# A helical minibinder on the loops of a turtle fucolectin domain

The surface covered by this binder is a patch of loops on the fucolectin tachylectin-4 pentraxin-1 domain-containing protein of *Pelodiscus sinensis*. It offers acidic side chains, polar amides, exposed backbone and a leucine, and the 63-residue minibinder meets it with two helices. All structures and binding outcomes here are computed predictions, with no affinity measurements behind them.

Target sequence: MVIVKHREDECCGGKLKGAQIHVGDSLVNQGEDNPLCGTITDHRPGSLSTICCSGLEGRYVTIVIPGKTEHLTLCEVEVLSQGCIPPPGAQNLALGRPATQSSSVEHKTGQAEPGRAVDGNRDGKFELGSCSQTKNDLEPWWSVDLGRRYSVSMVIVKNREDKCCGERLQGAEIRVG

Starting binder: NPSPIDAIDAQFEAFRRRYKRQLRRAKAQGDPRAIRAAQQEYRRIRQRARQMLRQAQLREQQQ

Predicted complex (target, then binder):
Amino acid sequence: MVIVKHREDECCGGKLKGAQIHVGDSLVNQGEDNPLCGTITDHRPGSLSTICCSGLEGRYVTIVIPGKTEHLTLCEVEVLSQGCIPPPGAQNLALGRPATQSSSVEHKTGQAEPGRAVDGNRDGKFELGSCSQTKNDLEPWWSVDLGRRYSVSMVIVKNREDKCCGERLQGAEIRVG
Amino acid sequence: NPSPIDAIDAQFEAFRRRYKRQLRRAKAQGDPRAIRAAQQEYRRIRQRARQMLRQAQLREQQQ
């Protein structure tokens, strides 16, 4: 299964590469200490990442970029309990559920609030207001409360479609070269 | 020259590796007091790192 996070750039927002998905019942460390479902490895713009959690039981699904400072951008997160080869129309347990995240950036379309990732809109064009996004946080995180304990089989994450501006603004080049 | 933000990230990453080992050992021993202590220290250190990060980010904005 493949997740795409577009190449990081500061003008386009965050990266999904290396983000970890945790499923469990605890909110200690915003759910980051719950069992690991999987790690996002695909960062292609606009791709759907499908991570099989193999029936981990939990009420909370938490996505975190561990160990570094980054923006966490999620255009849709879906949670399924009907196996890792789900039938068409499988119920999305995360749809419309309360979500939180470490912080929210301000944008022309309003705050990139965590609920945007579970509103059912898979549109990956960030400028259309369909994605959640944290500020440039140390260990940014996003979490959804499924409302009760489920056997979570699959988590699907829609990455933003926008092309990155490249890395020319990173590091020393910003500081006079 | 690594930025102050890069330095904070590197230090926190090293600490996180140590924390993960400490937590694994405490869980393998079935020691709930050691587990809670490790988690409490992690939260404290992360809070400090986040404060340092915010200060470093503000300084960069003002330059």

Each candidate is compared with the parent sequence, the best design up to that point. Substituted residues always belong to the binder.

## The edge near the target's Asn29

The first candidate carries Lys27Arg, at a helix 1 position with no steady hold on the target. When introduced into this binder, it has no appreciable effect on predicted binding. Arginine finds no lasting partner either and keeps the positive charge, which probably explains the tie. Lys27 stays.

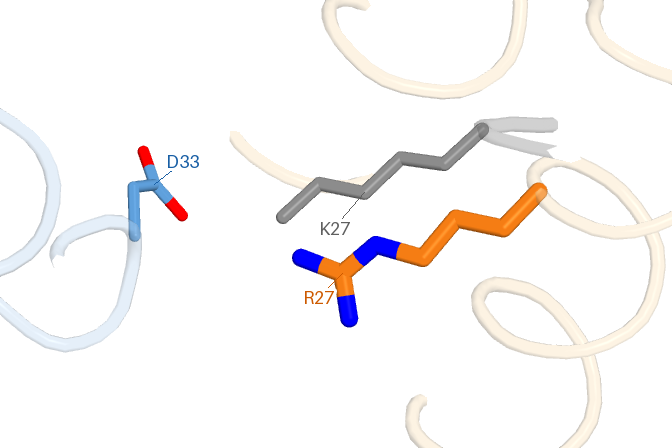
Lys27Arg near the target's Asp33, with the old side chain in gray, the new one in orange and target residues in blue. Throughout, dashed lines are the polar contacts of just the one model drawn; a bond that most other predictions lack is treated as absent in the text.

On helix 2, Arg43Thr replaces a side chain that rests against the target's Asn29. If it is made, predicted binding is comparable. The shorter threonine only grazes Asn29, suggesting that this packing contributes little. The parent is unchanged.

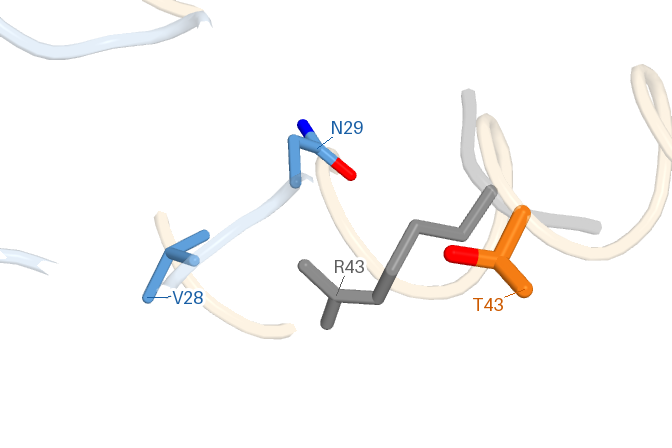
Arg43Thr beside the target's Val28 and Asn29.

## Around the target's Glu139

Asp9Ser+Arg46His alters both helices. Asp9 hydrogen-bonds to the target's Thr69, while Arg46 hydrogen-bonds to the target's Asn29 and Gln30, forms salt bridges with Glu32 and Glu139, and lies against Glu139. If the pair is applied, predicted binding goes down sharply. The candidate cannot be placed reliably on the target and is dropped. Histidine, short and mostly neutral, is probably a poor bridge between carboxylates, although the serine may share responsibility.

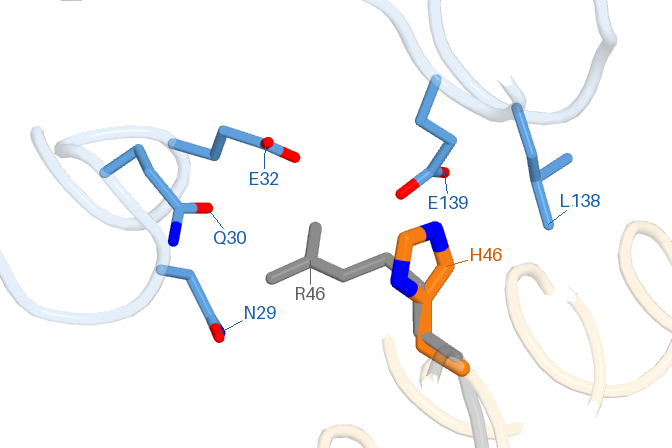
Arg46His, laid onto the parent's pose, among the target's Asn29, Gln30, Glu32, Leu138 and Glu139.

Arg43His+Arg46Val exchanges both the arginine resting on the target's Asn29 and the one bridging its glutamates. If it goes ahead, the parent is expected to remain the better binder. No dependable bound arrangement emerges. Since position 43 has already accepted threonine, suspicion falls on the uncharged valine at 46, though this pair cannot separate the effects.

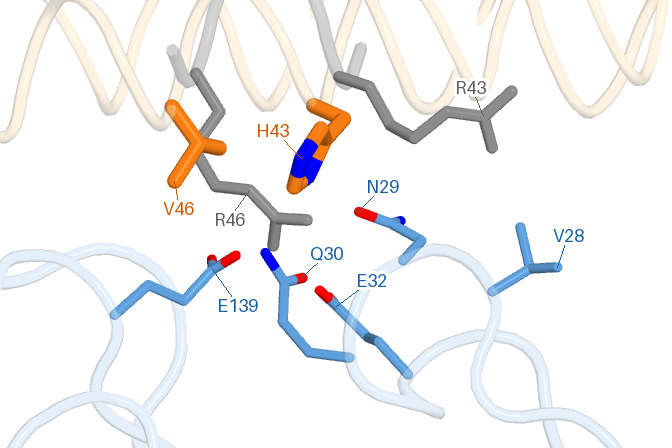
Arg43His+Arg46Val facing the target's Val28, Asn29, Gln30, Glu32 and Glu139.

Asp9Glu+Phe12Leu changes the helix 1 aspartate bonded to the target's Thr69 and the ring that lies on the target's Leu138 and Glu139. Introduced together, they severely impair predicted binding. The model leaves the binder's position uncertain, and the parent is kept. A longer acid could misalign the hydrogen bond, and leucine lacks the broad, flat face of phenylalanine; either might be responsible.

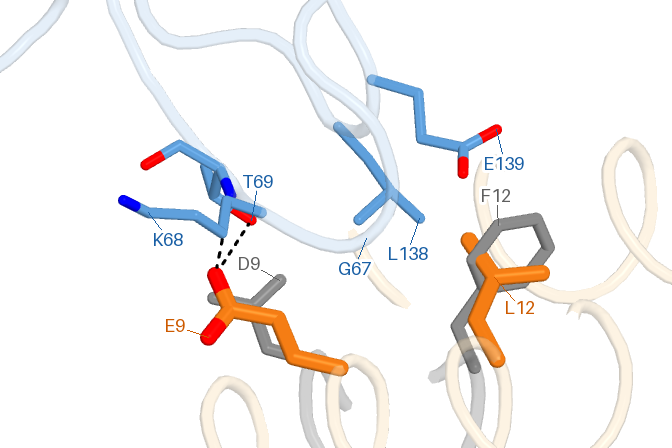
Asp9Glu+Phe12Leu with the target's Gly67, Lys68, Thr69, Leu138 and Glu139.

In Arg16Met+Gln39Glu, the helix 1 arginine being replaced sits against the target's Gly67 and pairs with its Glu139, while the helix 2 glutamine only brushes the target's Asp33. If both substitutions are made, predicted binding is much poorer. No convincing complex results, and neither is retained. Removing a positive charge near one acid and adding a negative charge near another could both be unfavorable.

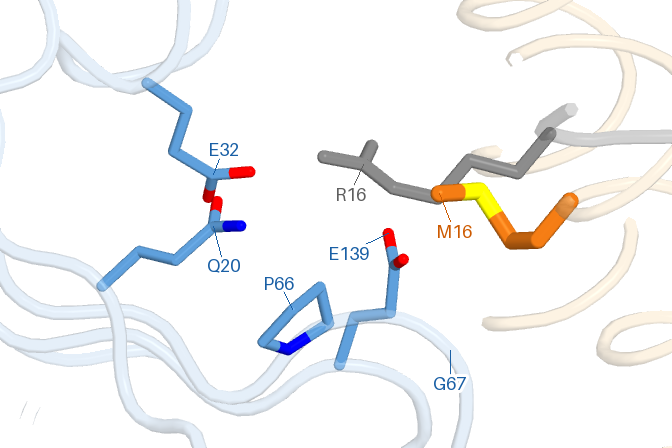
Arg16Met+Gln39Glu, shown at position 16 with the target's Gln20, Glu32, Pro66, Gly67 and Glu139.

## The surface of the target's Leu138

Ala49Phe enlarges a helix 2 residue that makes only glancing contact with the target's Leu138. If it is applied, predicted binding goes up, and this candidate becomes the parent sequence. The phenylalanine also just skims Leu138, so the contacts do not explain the gain. The ring may extend the nonpolar surface beside the leucine or steady the binder's own helices.

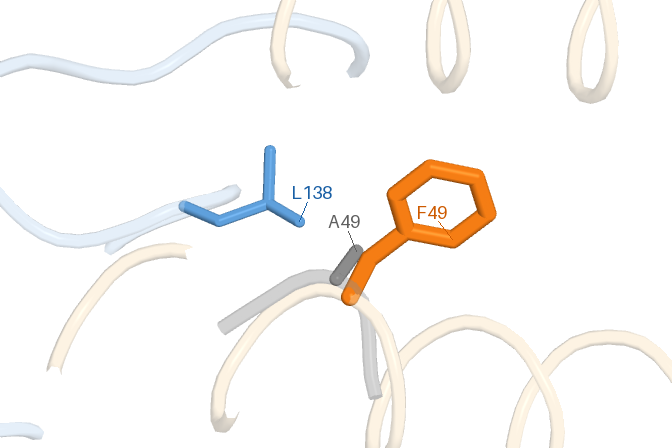
Ala49Phe next to the target's Leu138.

Phe12Met replaces a ring that, in the new parent, covers the target's Gly67 as well as Leu138 and Glu139. If it goes ahead, the parent is predicted to be by far the better binder. The candidate has no trustworthy docked position. This single substitution implicates position 12 directly: methionine is also hydrophobic, so the rigid shape of the ring seems to matter.

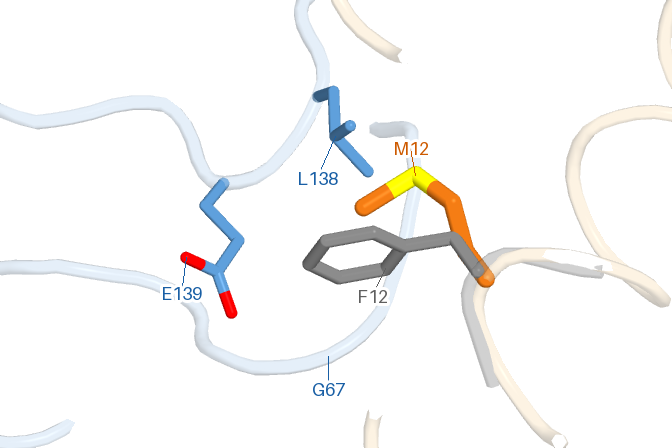
Phe12Met, laid onto the parent's pose, with the target's Gly67, Leu138 and Glu139.

Phe12Tyr+Ala56Thr adds a hydroxyl to the same ring and changes a helix 2 alanine that has no regular target contact. When introduced, the pair greatly impairs modelled binding. The bound geometry is again unresolved, and the parent stands. The hydroxyl may lack room or a partner, but threonine, a weaker helix former than alanine, could also contribute.

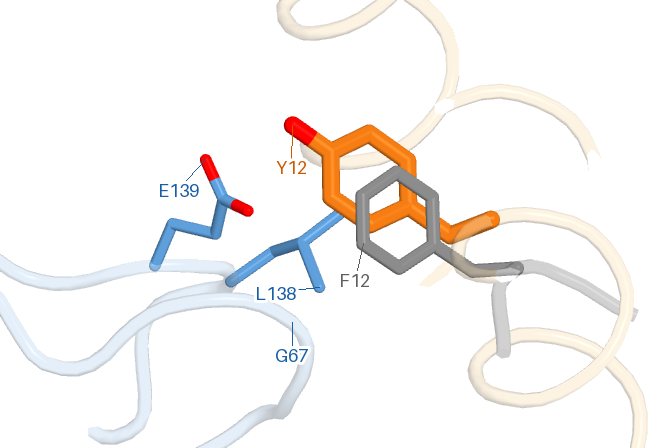
Phe12Tyr+Ala56Thr, shown at position 12 against the target's Gly67, Leu138 and Glu139.

## The margins of the interface

Gln61Ala shortens a residue near the end of helix 2 that keeps no contact with the target. If it is made, binding is predicted to be comparable. Alanine likewise stays clear, and both residues suit a helix, so there is apparently little to gain or lose. Gln61 remains.

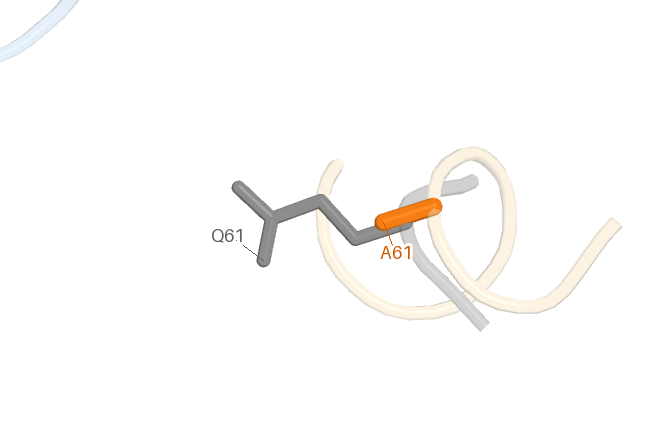
Gln61Ala, with no target residue close enough to be drawn.

Arg43Tyr replaces an arginine that now forms a salt bridge with the target's Asp33 besides resting on Asn29. If it is applied, predicted binding stays flat. Tyrosine lies against both residues and hydrogen-bonds to Asp33, plausibly trading one modest interaction for another. The parent keeps arginine.

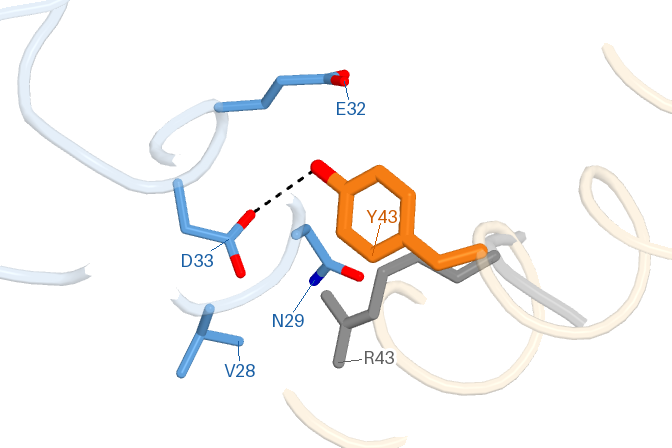
Arg43Tyr among the target's Val28, Asn29, Glu32 and Asp33.

Asp6Glu+Glu41Arg lengthens an acid on helix 1 and reverses a charge on helix 2, neither in steady contact with the target. If it goes ahead, the parent is roughly matched in predicted binding. The new side chains remain unengaged, which suggests that charge matters little without a partner nearby. Neither is carried forward.

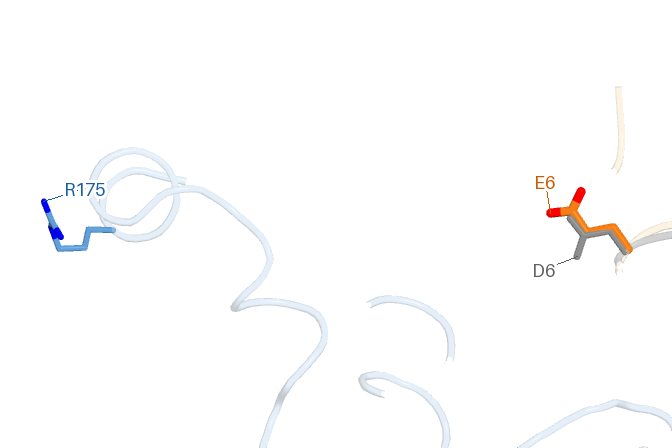
Asp6Glu+Glu41Arg, shown at position 6 with the target's Arg175.

## From the target's Glu139 to its Gly67–Thr69 loop

Arg16Asn+Leu53Ile changes the arginine that meets the target's Gly67 and Glu139, and a helix 2 leucine nestled against the target's Thr69 and Leu138. Introduced together, they strongly impair predicted binding. Asparagine scarcely reaches Gly67 or Glu139, and isoleucine only brushes Thr69, Asn136 and Leu138, although the binder's Asp9 gains packing against Thr69. The lost salt bridge and looser nonpolar fit are both plausible causes. The candidate is set aside.

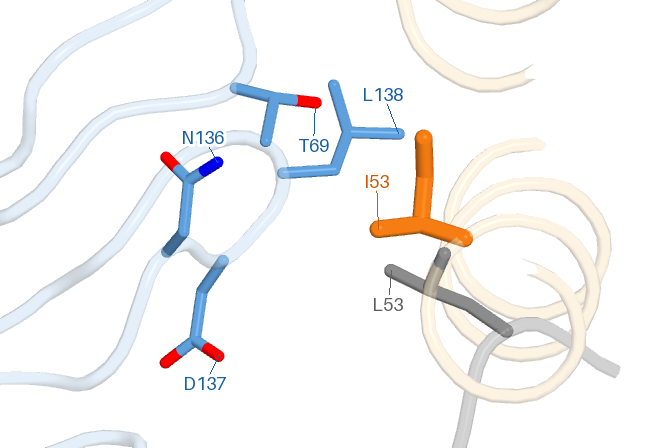
Arg16Asn+Leu53Ile, shown at position 53 with the target's Thr69, Asn136, Asp137 and Leu138.

Arg46Ile removes the side chain that, in this parent, hydrogen-bonds to the target's Asn29 and bridges its Glu32 and Glu139. If it is made, predicted binding is far poorer. The model finds no reliable placement, and Arg46 stays. This substitution isolates the position and agrees with the histidine and valine candidates: the two acids appear to need a long, positive hydrogen-bond donor.

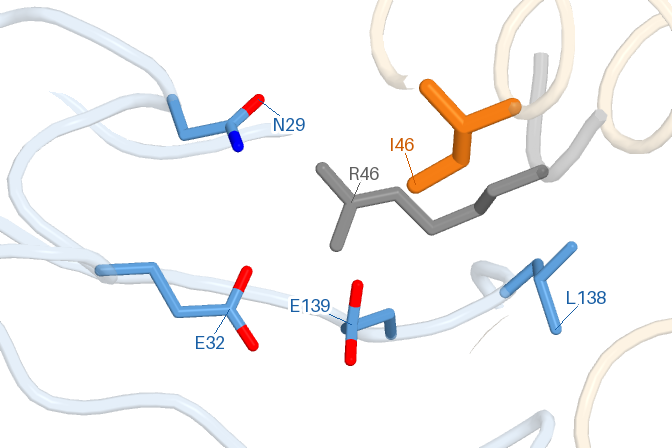
Arg46Ile facing the target's Asn29, Glu32, Leu138 and Glu139.

Glu13Arg+Leu53Val reverses the charge of a helix 1 residue that just grazes the target's Gly67, and trims the leucine lying on the target's Thr69 and Leu138. If the pair is applied, predicted binding goes up, and both substitutions enter the parent sequence. Arg13 lies along Gly67 and hydrogen-bonds to its backbone, while Val53 keeps only the Thr69 contact.

The interface also shifts elsewhere. The binder's Ile5 now meets the target's Thr69, and its Asp9 settles against Lys68 and bonds to the Thr69 backbone. Meanwhile the binder's Arg16 leaves Gly67, its Tyr42 stops packing against Glu139, and its Arg43 loses the Asp33 salt bridge. A closer fit of helix 1 along the loop may explain the gain, but neither substitution can be credited alone.

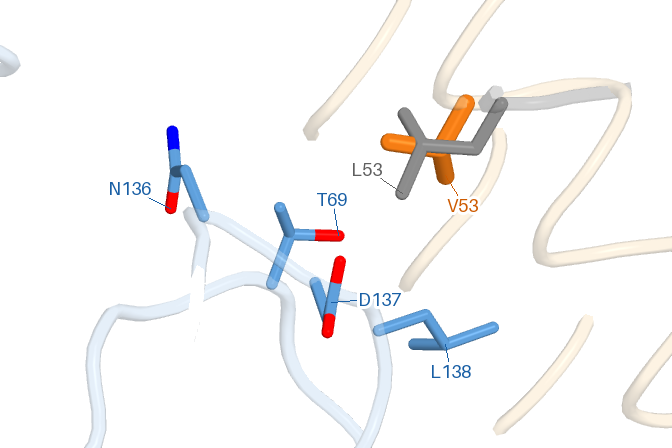
Glu13Arg+Leu53Val, shown at position 53 with the target's Thr69, Asn136, Asp137 and Leu138.

## The backbone and side chain of the target's Leu138

Gln22Glu+Arg50Lys changes a helix 1 glutamine with no steady partner and a helix 2 arginine that lies on the target's Leu138 and hydrogen-bonds to its backbone. If it goes ahead, the parent is expected to be about equalled as a binder. Glu22 stays out of contact, and Lys50 keeps the packing without the hydrogen bond, hinting that the bond is dispensable. The parent is retained.

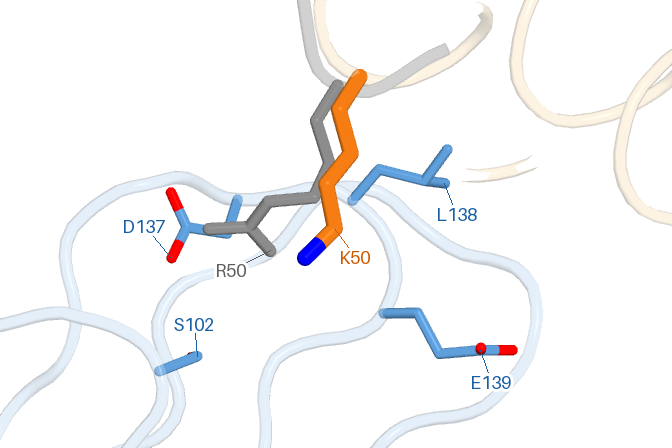
Gln22Glu+Arg50Lys, shown at position 50 with the target's Ser102, Asp137, Leu138 and Glu139.

Arg50Lys alone replaces the same Leu138-bound arginine. When introduced, it has essentially no effect on predicted binding. Lysine again rests on the leucine, so the previous tie probably did not conceal opposing effects. Arg50 stays.

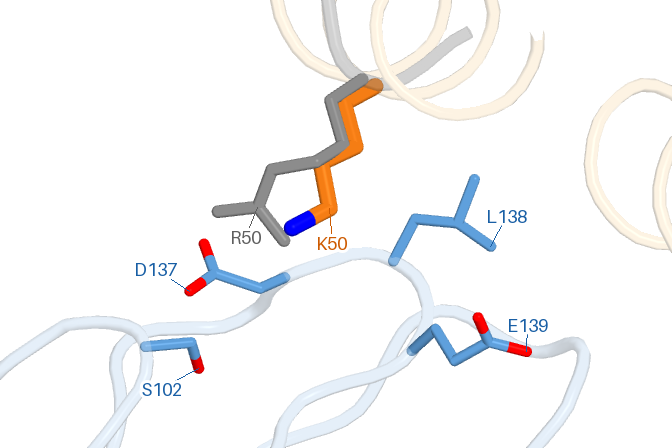
Arg50Lys with the target's Ser102, Asp137, Leu138 and Glu139.

Arg50Thr+Val53His shortens that arginine and puts an imidazole where valine meets the target's Thr69. If both are made, predicted binding is much poorer. Threonine hardly reaches Leu138, while histidine still contacts Thr69. Lost cover over the leucine is a plausible cause, though a larger, polar residue at 53 may also fit badly. Neither is kept.

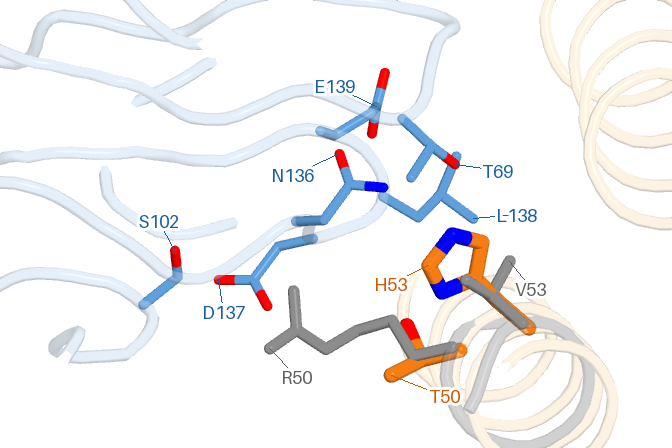
Arg50Thr+Val53His with the target's Thr69, Ser102, Asn136, Asp137, Leu138 and Glu139.

Arg50Met exchanges the arginine on the target's Leu138 for a long, uncharged side chain. If it is applied, predicted binding stays about level, and the parent is unchanged. Methionine preserves the packing without the backbone bond. Together with lysine, it suggests that reach and nonpolar contact matter more here than charge.

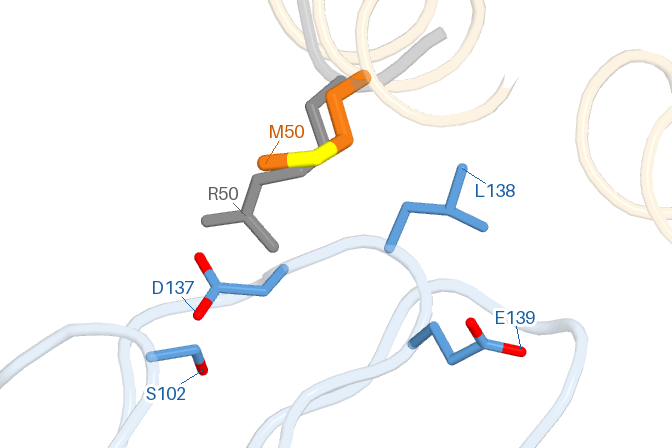
Arg50Met with the target's Ser102, Asp137, Leu138 and Glu139.

## The assembled interface

The best design carries Glu13Arg+Ala49Phe+Leu53Val. It is predicted to bind far better than the starting binder, with a confidently modelled interface.

Final binder: NPSPIDAIDAQFRAFRRRYKRQLRRAKAQGDPRAIRAAQQEYRRIRQRFRQMVRQAQLREQQQ

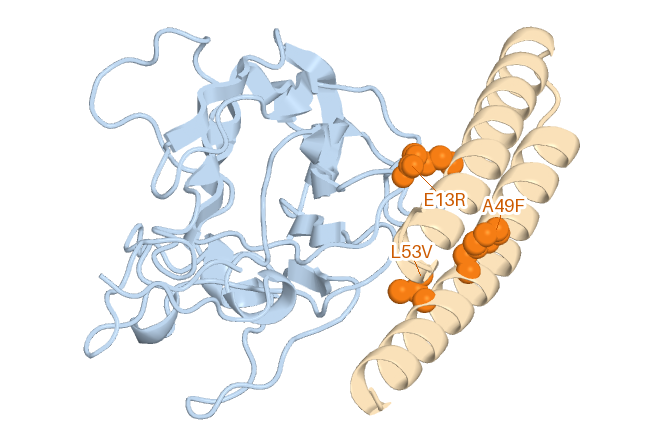
The whole final complex, with the target in pale blue, the binder in pale orange and side chains that differ from the start as orange spheres.

The predictions favor a binder that meets the target's acids with long, positive side chains. The binder's Arg46, bridging Glu32 and Glu139, is the clearest case. Its Arg16 and Tyr42 also engage Glu139, although Arg16 is replaced only in pairs and Tyr42 is untested.

Around the target's Leu138, they favor nonpolar cover: phenylalanine at binder position 12, another at 49, which packs against the leucine in the final model, and a long side chain at 50, whether arginine, lysine or methionine. Along the target's Gly67–Thr69 loop, they favor the combination of Arg13 and Val53, with the binder's Asp9 supplying hydrogen bonds and Ile5 adding packing.

The margins look more permissive. Position 43 accepts threonine or tyrosine, and the substitutions tried at 6, 22, 27, 41 and 61 change little, although Lys27 reaches the target's Asp33 backbone in the final model.

The predictions argue most directly against replacing Phe12, even with another hydrophobic residue, or giving up the charge and reach of Arg46. On the weaker evidence of paired substitutions, they also discourage altering Asp9, neutralizing Arg16, placing an acid beside the target's Asp33, or combining a short residue at 50 with histidine at 53.